# Side-chain substitutions in a minibinder against a Comamonadaceae peptidase-domain protein

The target is the Peptidase S24/S26A/S26B/S26C domain-containing protein from Comamonadaceae.

Target sequence: MVMIPTTVPVNRYTFALRVQGDSMEPRFTEGMLLIVEPELDPQPGDYVIVKNGSEETTFKQLIKDGADWYLKPLNPRYPIRALGKDTIVGVVRGVTEQFR

Starting binder sequence: GKKKAEVNVYLIKEEKPKDELFGIPAGIYELDELEKIIDEQIEKSEDEEKEILKKLKELLKIAEENGGEFVNITVKDENGEELLMRIRFIED

Folding the sequences together gives this model.
């Protein structure tokens, strides 16, 4: 099998995660399904999945302030934190919701 | 209970099923069984295939730990045709 690059965006991987906790309320509530694309280039304002050095996964909004990057929970009860050395796993491109 | 995963492989344009991709057969697996198969294929593979399989393993672990529904991989063959492997988590 031969891989032939094209001029189209890289979208080789797509995966789906569930929102856990309330740090991204009110926009995202627990149990919502997030569609994530690891190869999208993150931009300021994107929603991202991030992995820290302890293999913990978090869901936040990516913010740029000057030359520095931050992870912003949409729920104001939670603190904004620097991206630091954490790894962006992918960009959230969509969400689905179950109403039971 | 143990989670299971269903592996499907398709030629995307025709939605034509394929038996396997990267040495991973289509089928339903216990999740730990599938992980072993992926590890074996990583060991046997080289270059781009190895990197894709390593990424697949990483994404599967993240999805499993976070209530995930699926992981999809799209690749192109030598004719430019796209192949899709979809690994879907199954709950009993």
């Amino acid at each position: 099998m031969v891989m032939i690059p094209t001029t189209v965006p890289v979208n080789r991987y797509t995966f789906a995660l569930r929102v856990q906790g309330d740090s991204m309320e009110p926009r995202f509530t627990e149990g919502m399904l997030l569609i994530v694309e690891p190869e999208l280039d993150p931009q300021p304002g994107d929603y991202v999945i991030v992995k820290n050095g302890s293999e913990e996964t978090t869901f936040k909004q990516l913010i740029k302030d000057g030359a520095d990057w931050y992870l912003k929970p949409l729920n104001p009860r939670y603190p904004i934190r620097a991206l630091g050395k954490d790894t962006i796993v992918g960009v959230v491109r969509g969400v689905t919701e179950q109403f039971r | 209970g143990k989670k299971k995963a269903e592996v499907n492989v398709y030629l995307i344009k025709e939605e034509k099923p394929k038996d396997e991709l990267f040495g991973i057969p289509a089928g339903i697996y216990e999740l730990d069984e599938l992980e072993k198969i992926i590890d074996e294929q990583i060991e046997k593979s080289e270059d781009e295939e190895k990197e894709i399989l390593k990424k697949l393993k990483e994404l599967l672990k993240i999805a499993e730990e976070n209530g995930g529904e699926f992981v999809n991989i799209t690749v192109k063959d030598e004719n430019g045709e796209e192949l899709l492997m979809r690994i879907r988590f199954i709950e009993d």

All structures here are modelled, and the effects on binding are estimated from them without experimental testing.

## The paired strands and the adjoining helix

The combination of p.Glu48Arg, p.Ile62Glu, p.Thr74Arg and p.Val75Gly in the binder appears highly detrimental to predicted binding. No reliable complex emerges. In the starting binder, Glu48 of helix 2 forms a salt bridge with target Arg12, while Ile62 rests against target Phe15 and Val89. Charge reversal at the first site and a carboxylate at the hydrophobic second are both plausible penalties.

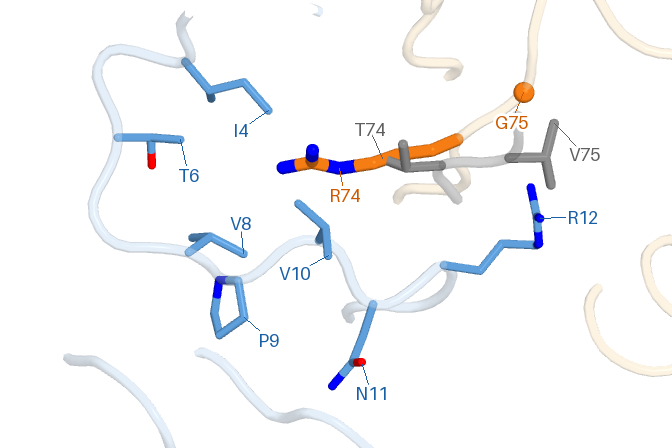
Binder p.Thr74Arg and p.Val75Gly, with old side chains gray, new ones orange and target residues, including Val10, Asn11 and Arg12, blue. The close-ups each come from a single predicted structure, whose polar contacts are dashed; some don't hold up in repeat predictions, and the text doesn't count them.

With p.Ala63Tyr and p.Lys76Ser, predicted affinity is severely compromised relative to the starting design. The binder again lacks a dependable placement. Its Lys76 has no stable partner, whereas Ala63 grazes target Phe15 and Ala16, where a tyrosine ring may not fit.

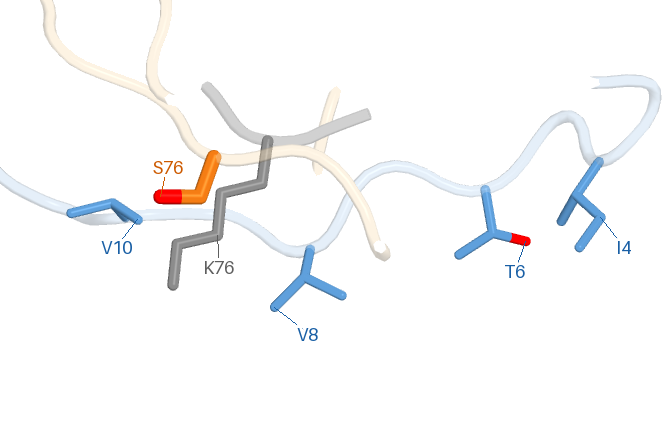
Binder p.Lys76Ser with target Ile4, Thr6, Val8 and Val10.

For the p.Glu69Ala and p.Thr74Ile variant, the computed strength of binding grows, making it the best design so far. Both positions lie in binder strand 4 and keep their backbone hydrogen bonds, to target Ala16 and Arg12 respectively. Ala69 still meets target Leu33 but gives up the packing and salt bridge with target Arg18, while binder Asn66 gains contact with target Thr57. That salt bridge therefore seems dispensable.

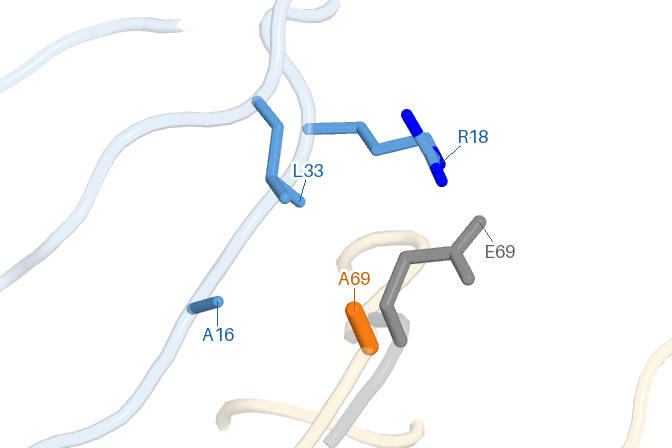
Binder p.Glu69Ala with target Ala16, Arg18 and Leu33.

According to the structural model, adding p.Tyr10Leu, p.Ile62Met, p.Ala63Val and p.Arg86Phe decreases binding to the target. Met62 reaches further, to target Lys51 and Thr57, and Val63 settles against target Phe15 and Leu17. However, the binder shifts, losing the salt bridge from Glu58 to target Lys51, the backbone bond from Asn66 to target Arg18 and the contact of Val71 with target Phe15. These losses may outweigh the added packing.

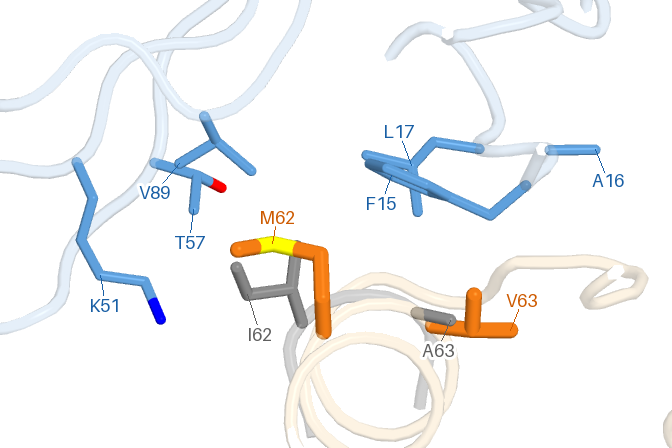
Binder p.Ile62Met and p.Ala63Val with target Phe15, Leu17, Lys51, Thr57 and Val89.

Together, p.Glu58Ala, p.Ala69Leu and p.Asn72Met appear detrimental to modelled binding. Ala58 cannot pair with target Lys51, and Leu69 exchanges target Leu33 for Arg18. Although Met72 adds packing against target Thr14, the binder moves, separating Ile62 from target Val89 and Asn66 from target Leu17 and Arg18.

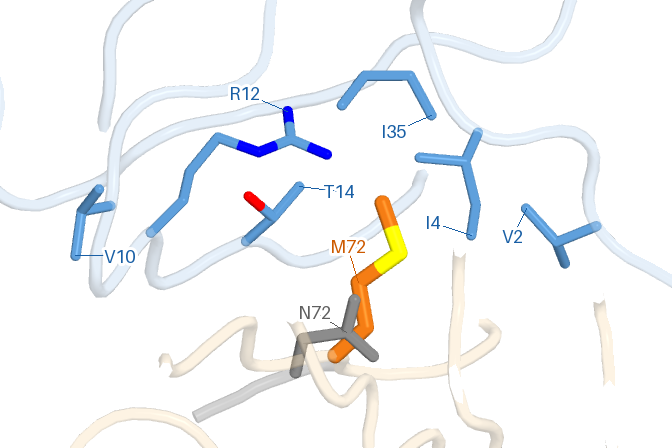
Binder p.Asn72Met with target Arg12, Thr14 and Ile35.

Expected affinity is heavily compromised by p.Glu15Asp, p.Ile52Val, p.Phe70Ile and p.Ile74Met. No convincing bound arrangement remains. In the best design so far, Phe70 lies against target Thr14, Phe15, Ala16 and Ile35, a surface that a smaller, branched isoleucine may cover poorly.

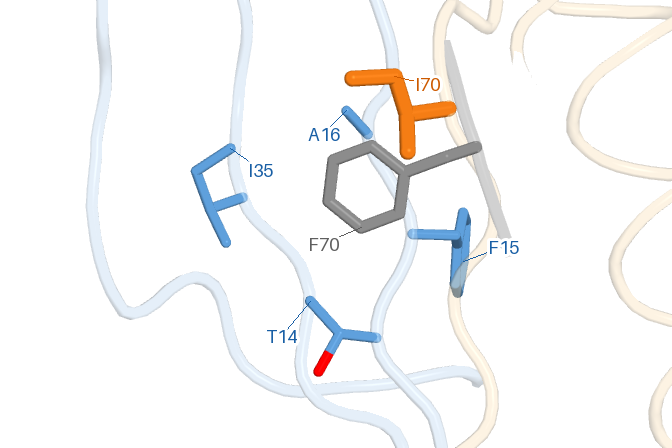
Binder p.Phe70Ile with target Thr14, Phe15, Ala16 and Ile35.

For the variant carrying p.Ala63Val, p.Glu65Asn, p.Leu84Phe and p.Arg86His, predicted binding strengthens, and all four substitutions are carried forward. Among them only Val63 contacts the target steadily, turning alanine's marginal approach into hydrophobic packing against target Phe15 and Leu17. Binder Asn66 meanwhile trades its backbone bond with target Arg18 for a hydrogen bond to target Thr57. Valine is a plausible contributor, although its earlier appearance in a weaker variant shows that the accompanying substitutions matter.

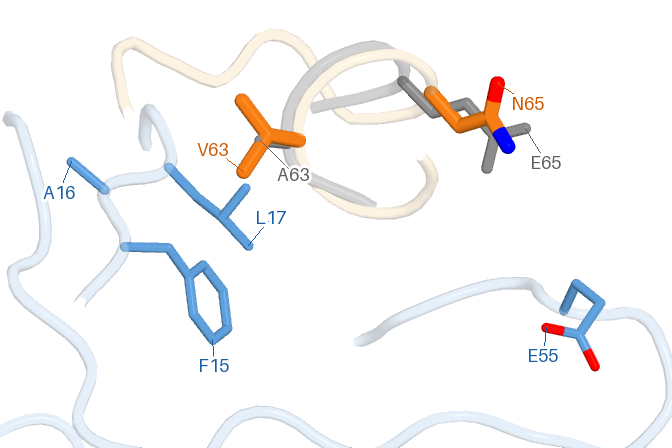
Binder p.Ala63Val and p.Glu65Asn with target Phe15, Ala16, Leu17 and Glu55.

## Along the target strand from Tyr13 to Arg18

In the structural model, p.Ile62Lys, p.Gly68Pro, p.Phe70Tyr and p.Ile73Phe greatly decrease binding. The complex is too uncertain to interpret directly. Lysine brings a charge to a position that meets target Leu17 and Val89, and proline restricts the loop entering strand 4. The larger residues at binder positions 70 and 73 could also crowd target Ile35 and Tyr13.

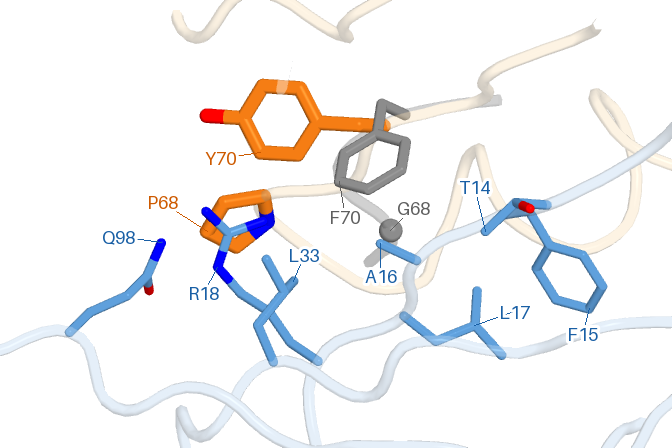
Binder p.Phe70Tyr and p.Gly68Pro, superimposed on the earlier design's pose, with target Thr14 to Arg18 and Leu33.

The set p.Gly1Ser, p.Glu20Ser, p.Ile52Thr and p.Asn72Arg appears beneficial to predicted binding and is retained. Thr52 in helix 2 packs against target Tyr13, which isoleucine only brushes. Arg72 preserves the backbone bond to target Thr14, and neither serine engages the target steadily. The closer fit at Tyr13 may explain the gain, despite binder Asn66 losing contact with target Leu17.

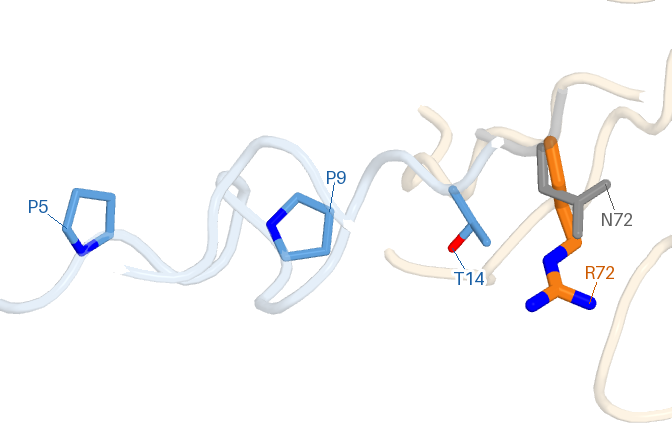
Binder p.Asn72Arg with target Pro5, Pro9 and Thr14.

With p.Glu51Lys, p.Lys55Tyr, p.Ala69Leu and p.Lys76Arg, computed affinity is sharply compromised. Tyr55 keeps target Tyr13 and adds Pro38, while Leu69 keeps target Leu33 and adds Arg18. Lys51 loses only a faint contact with target Tyr13, and Arg76 stays peripheral. The contacts do not explain so large a decline.

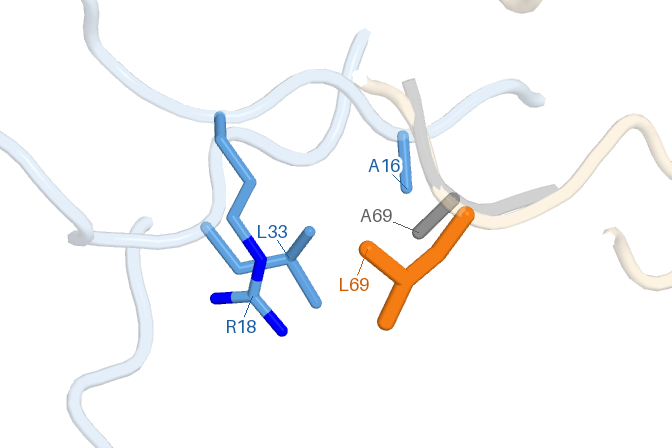
Binder p.Ala69Leu with target Ala16, Arg18 and Leu33.

For the p.Glu48Ala, p.Leu59Ile, p.Phe70Ala and p.Glu91Ile variant, the predicted strength of binding shrinks markedly. Ala70 retains its backbone bond to target Ala16 and meets target Ile4, but the ring's packing against target Phe15, Ala16 and Ile35 disappears. Ile59 also loses target Pro38. Strand pairing seems insufficient without the hydrophobic contacts around it.

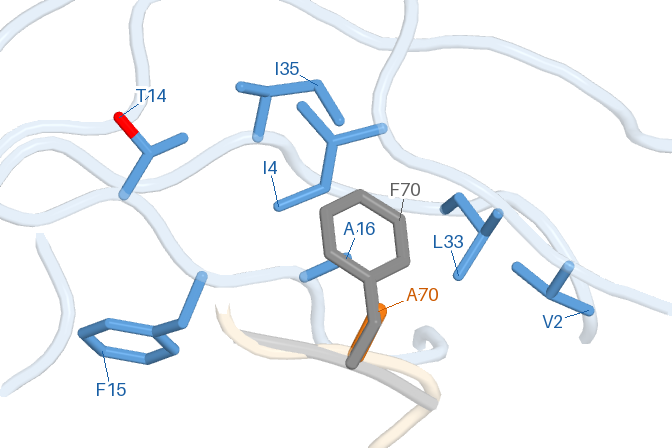
Binder p.Phe70Ala with target Ile4, Phe15, Ala16 and Ile35.

## The loop beside target Thr57 and its flanking segments

According to the structural model, p.Asn66Asp and p.Ile74Tyr leave binding essentially unaffected, and neither is kept. Aspartate, similar in shape to asparagine, preserves the hydrogen bond and packing with target Thr57 and adds a backbone hydrogen bond to target Gln20. Tyr74 lies against target Val10 and Arg12, and binder Glu91 gains a salt bridge with target Arg18. The additional contacts bring no evident net advantage.

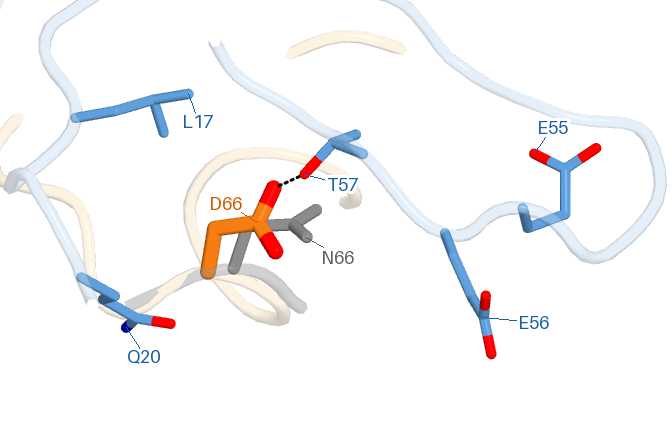
Binder p.Asn66Asp with target Gln20, Glu55 and Thr57.

Combining p.Leu59Ile, p.Asn66Ile, p.Gly67Leu and p.Gly68Ala appears strongly detrimental to modelled binding. Ile66 touches target Leu17 and Thr57, but its side chain cannot form a hydrogen bond. Leu67 engages target Arg18 and Gln20, yet binder Glu58, Ile62 and Phe70 lose target Lys51, Leu17 and Phe15 respectively. Replacing both glycines may strain the loop and disturb the segments on either side.

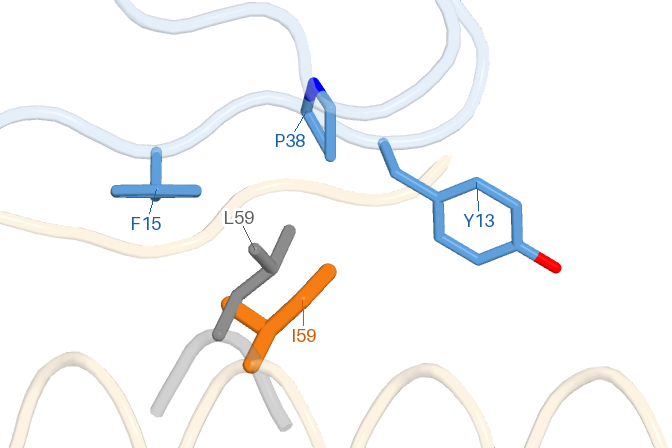
Binder p.Leu59Ile with target Tyr13, Phe15 and Pro38.

Predicted affinity for p.Glu58Arg, p.Arg72Ala and p.Glu91Lys is greatly compromised. Arg58 forfeits the salt bridge to target Lys51, and Lys91 places a positive charge near target Arg18. Since Ala72 keeps the backbone bond to target Thr14, electrostatics offers a reasonable explanation, even though binder Lys55 gains a salt bridge with target Glu39.

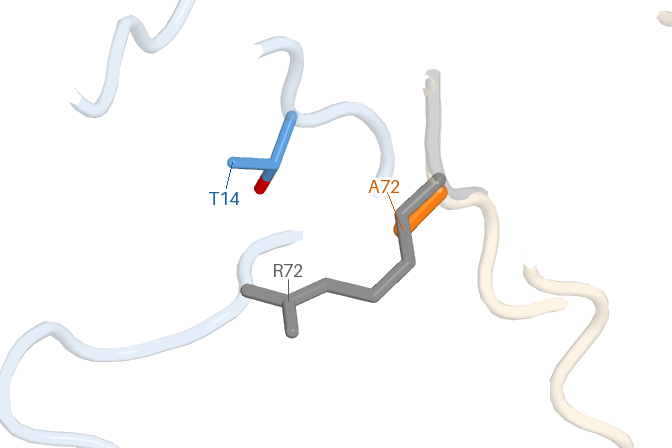
Binder p.Arg72Ala with target Thr14.

For the p.Lys55Gly, p.Ala69Val and p.Ile74Thr variant, the expected strength of binding grows, and it becomes the best design so far. Valine, well suited to strands, packs against target Ala16, Arg18 and Leu33, while Thr74 maintains the backbone bond to target Arg12. Gly55 largely releases target Tyr13, perhaps making room for binder Thr52, which now forms hydrogen bonds with target Arg12 and Tyr13. Binder Ile62 exchanges target Leu17 for Lys51. The individual contributions cannot be separated.

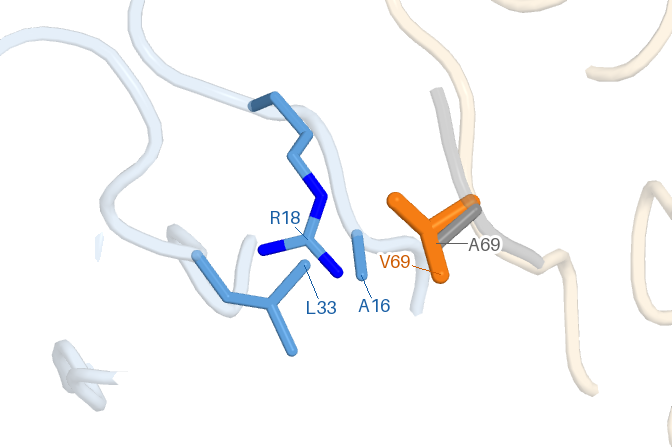
Binder p.Ala69Val with target Ala16, Arg18 and Leu33.

The structural model indicates that p.Thr52Gln, p.Ile62Met and p.Asn66Arg decrease binding steeply. Gln52 loses the hydrogen bond to target Arg12, and Met62 trades target Lys51 for Phe15. Arg66 still bonds to the backbone of target Glu55 but abandons Thr57. The longer side chains at 52 and 66 probably overshoot partners that short polar residues reach comfortably.

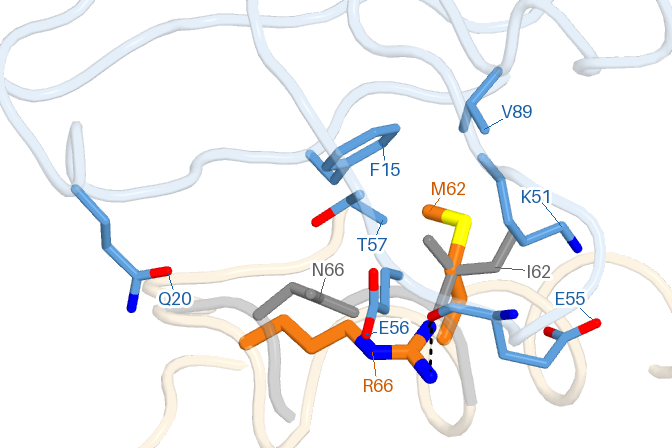
Binder p.Asn66Arg and p.Ile62Met with target Phe15, Lys51, Glu55, Thr57 and Val89.

Jointly, p.Glu51Pro, p.Ile62Thr, p.Asn66Ser and p.Ile73Val appear detrimental to predicted binding. Thr62 hydrogen-bonds to target Lys51 while retaining target Val89, and Val73 still meets target Tyr13. Ser66 keeps a hydrogen bond to target Thr57 but loses those to the backbone of target Glu55 and Thr57. Proline may also distort helix 2, where Leu59 parts from target Pro38.

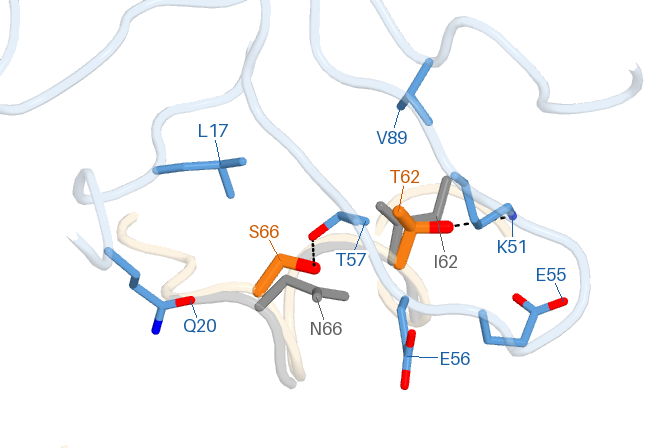
Binder p.Asn66Ser and p.Ile62Thr with target Leu17, Lys51, Glu55, Thr57 and Val89.

With p.Glu51Phe, p.Asn66Tyr, p.Gly67Tyr and p.Arg72Gln, modelled affinity is severely compromised. Tyr66 rests against target Leu17 and Thr57 without any of asparagine's hydrogen bonds, and Gln72 keeps its backbone bond to target Thr14 but loses the packing there. New contacts from Phe51 to target Tyr13 and from Tyr67 to target Gln20 apparently fail to compensate.

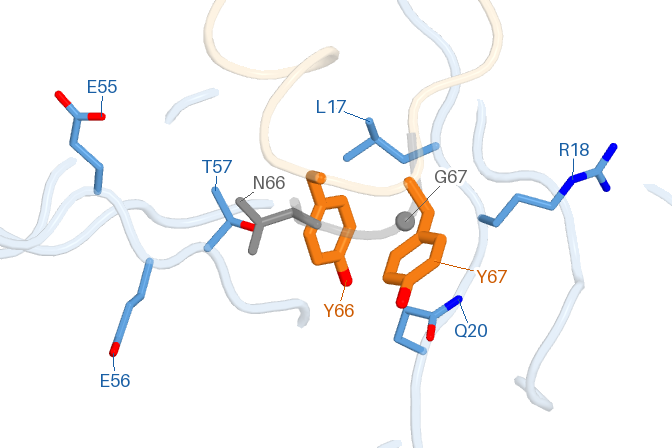
Binder p.Asn66Tyr and p.Gly67Tyr with target Leu17, Arg18, Gln20 and Thr57.

For the p.Gly55Ile, p.Leu56Ala, p.Ile62Phe and p.Phe70Trp variant, the computed strength of binding shrinks. Trp70 retains phenylalanine's partners and adds target Thr14, Phe62 meets target Phe15 and Val89, and Ile55 contacts target Tyr13. However, binder Thr52 loses its hydrogen bonds to target Arg12 and Tyr13, and binder Asn66 its bond to target Glu55. The added bulk may hold these polar groups away from their partners.

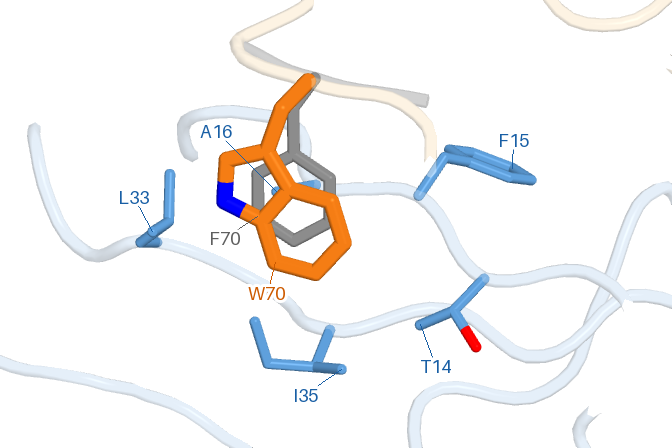
Binder p.Phe70Trp with target Thr14, Phe15, Ala16 and Ile35.

## The interface as a whole

The overall best design carries p.Gly1Ser, p.Glu20Ser, p.Ile52Thr, p.Lys55Gly, p.Ala63Val, p.Glu65Asn, p.Glu69Val, p.Asn72Arg, p.Leu84Phe and p.Arg86His, with position 74 restored to threonine. Its interface is modelled with confidence, and it is predicted to bind far better than the starting design.

Final binder sequence: SKKKAEVNVYLIKEEKPKDSLFGIPAGIYELDELEKIIDEQIEKSEDEEKETLKGLKELLKIVENNGGVFVRITVKDENGEELFMHIRFIED

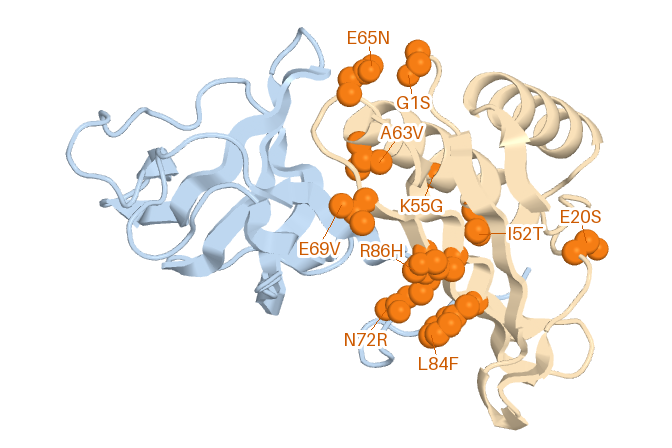
The final complex, with the target pale blue, the binder pale orange and side chains that differ from the start as orange spheres.

The predictions favor a binder that pairs its backbone with the target's, joining binder Gly67 to target Arg18, Val69 and Phe70 to target Ala16, Arg72 to target Thr14, and Thr74 to target Arg12. Because substitutions always occur in groups, the side-chain preferences around this framework remain inferences.

The hydrophobic surface formed by target Tyr13, Phe15, Leu17, Leu33, Ile35, Pro38 and Val89 seems best served by binder Phe70 and the aliphatic Leu59, Ile62, Val63, Val69, Val71 and Ile73. At its edges, the predictions favor short polar residues: Thr52 for target Arg12 and Tyr13, and Asn66, or possibly aspartate, for target Thr57. Glycine is accommodated at binder position 55 and appears worth preserving at 67 and 68.

The predictions disfavor replacing binder Ile62 or Phe70, introducing tyrosine at 63 or leucine at 69, and placing long or hydrophobic side chains at 66. They also disfavor positive charges at binder positions 58 and 91, near target Lys51 and Arg18. Extra bulk often adds contacts without improving predicted binding, so the favored design has compact packing that leaves the surrounding hydrogen bonds intact.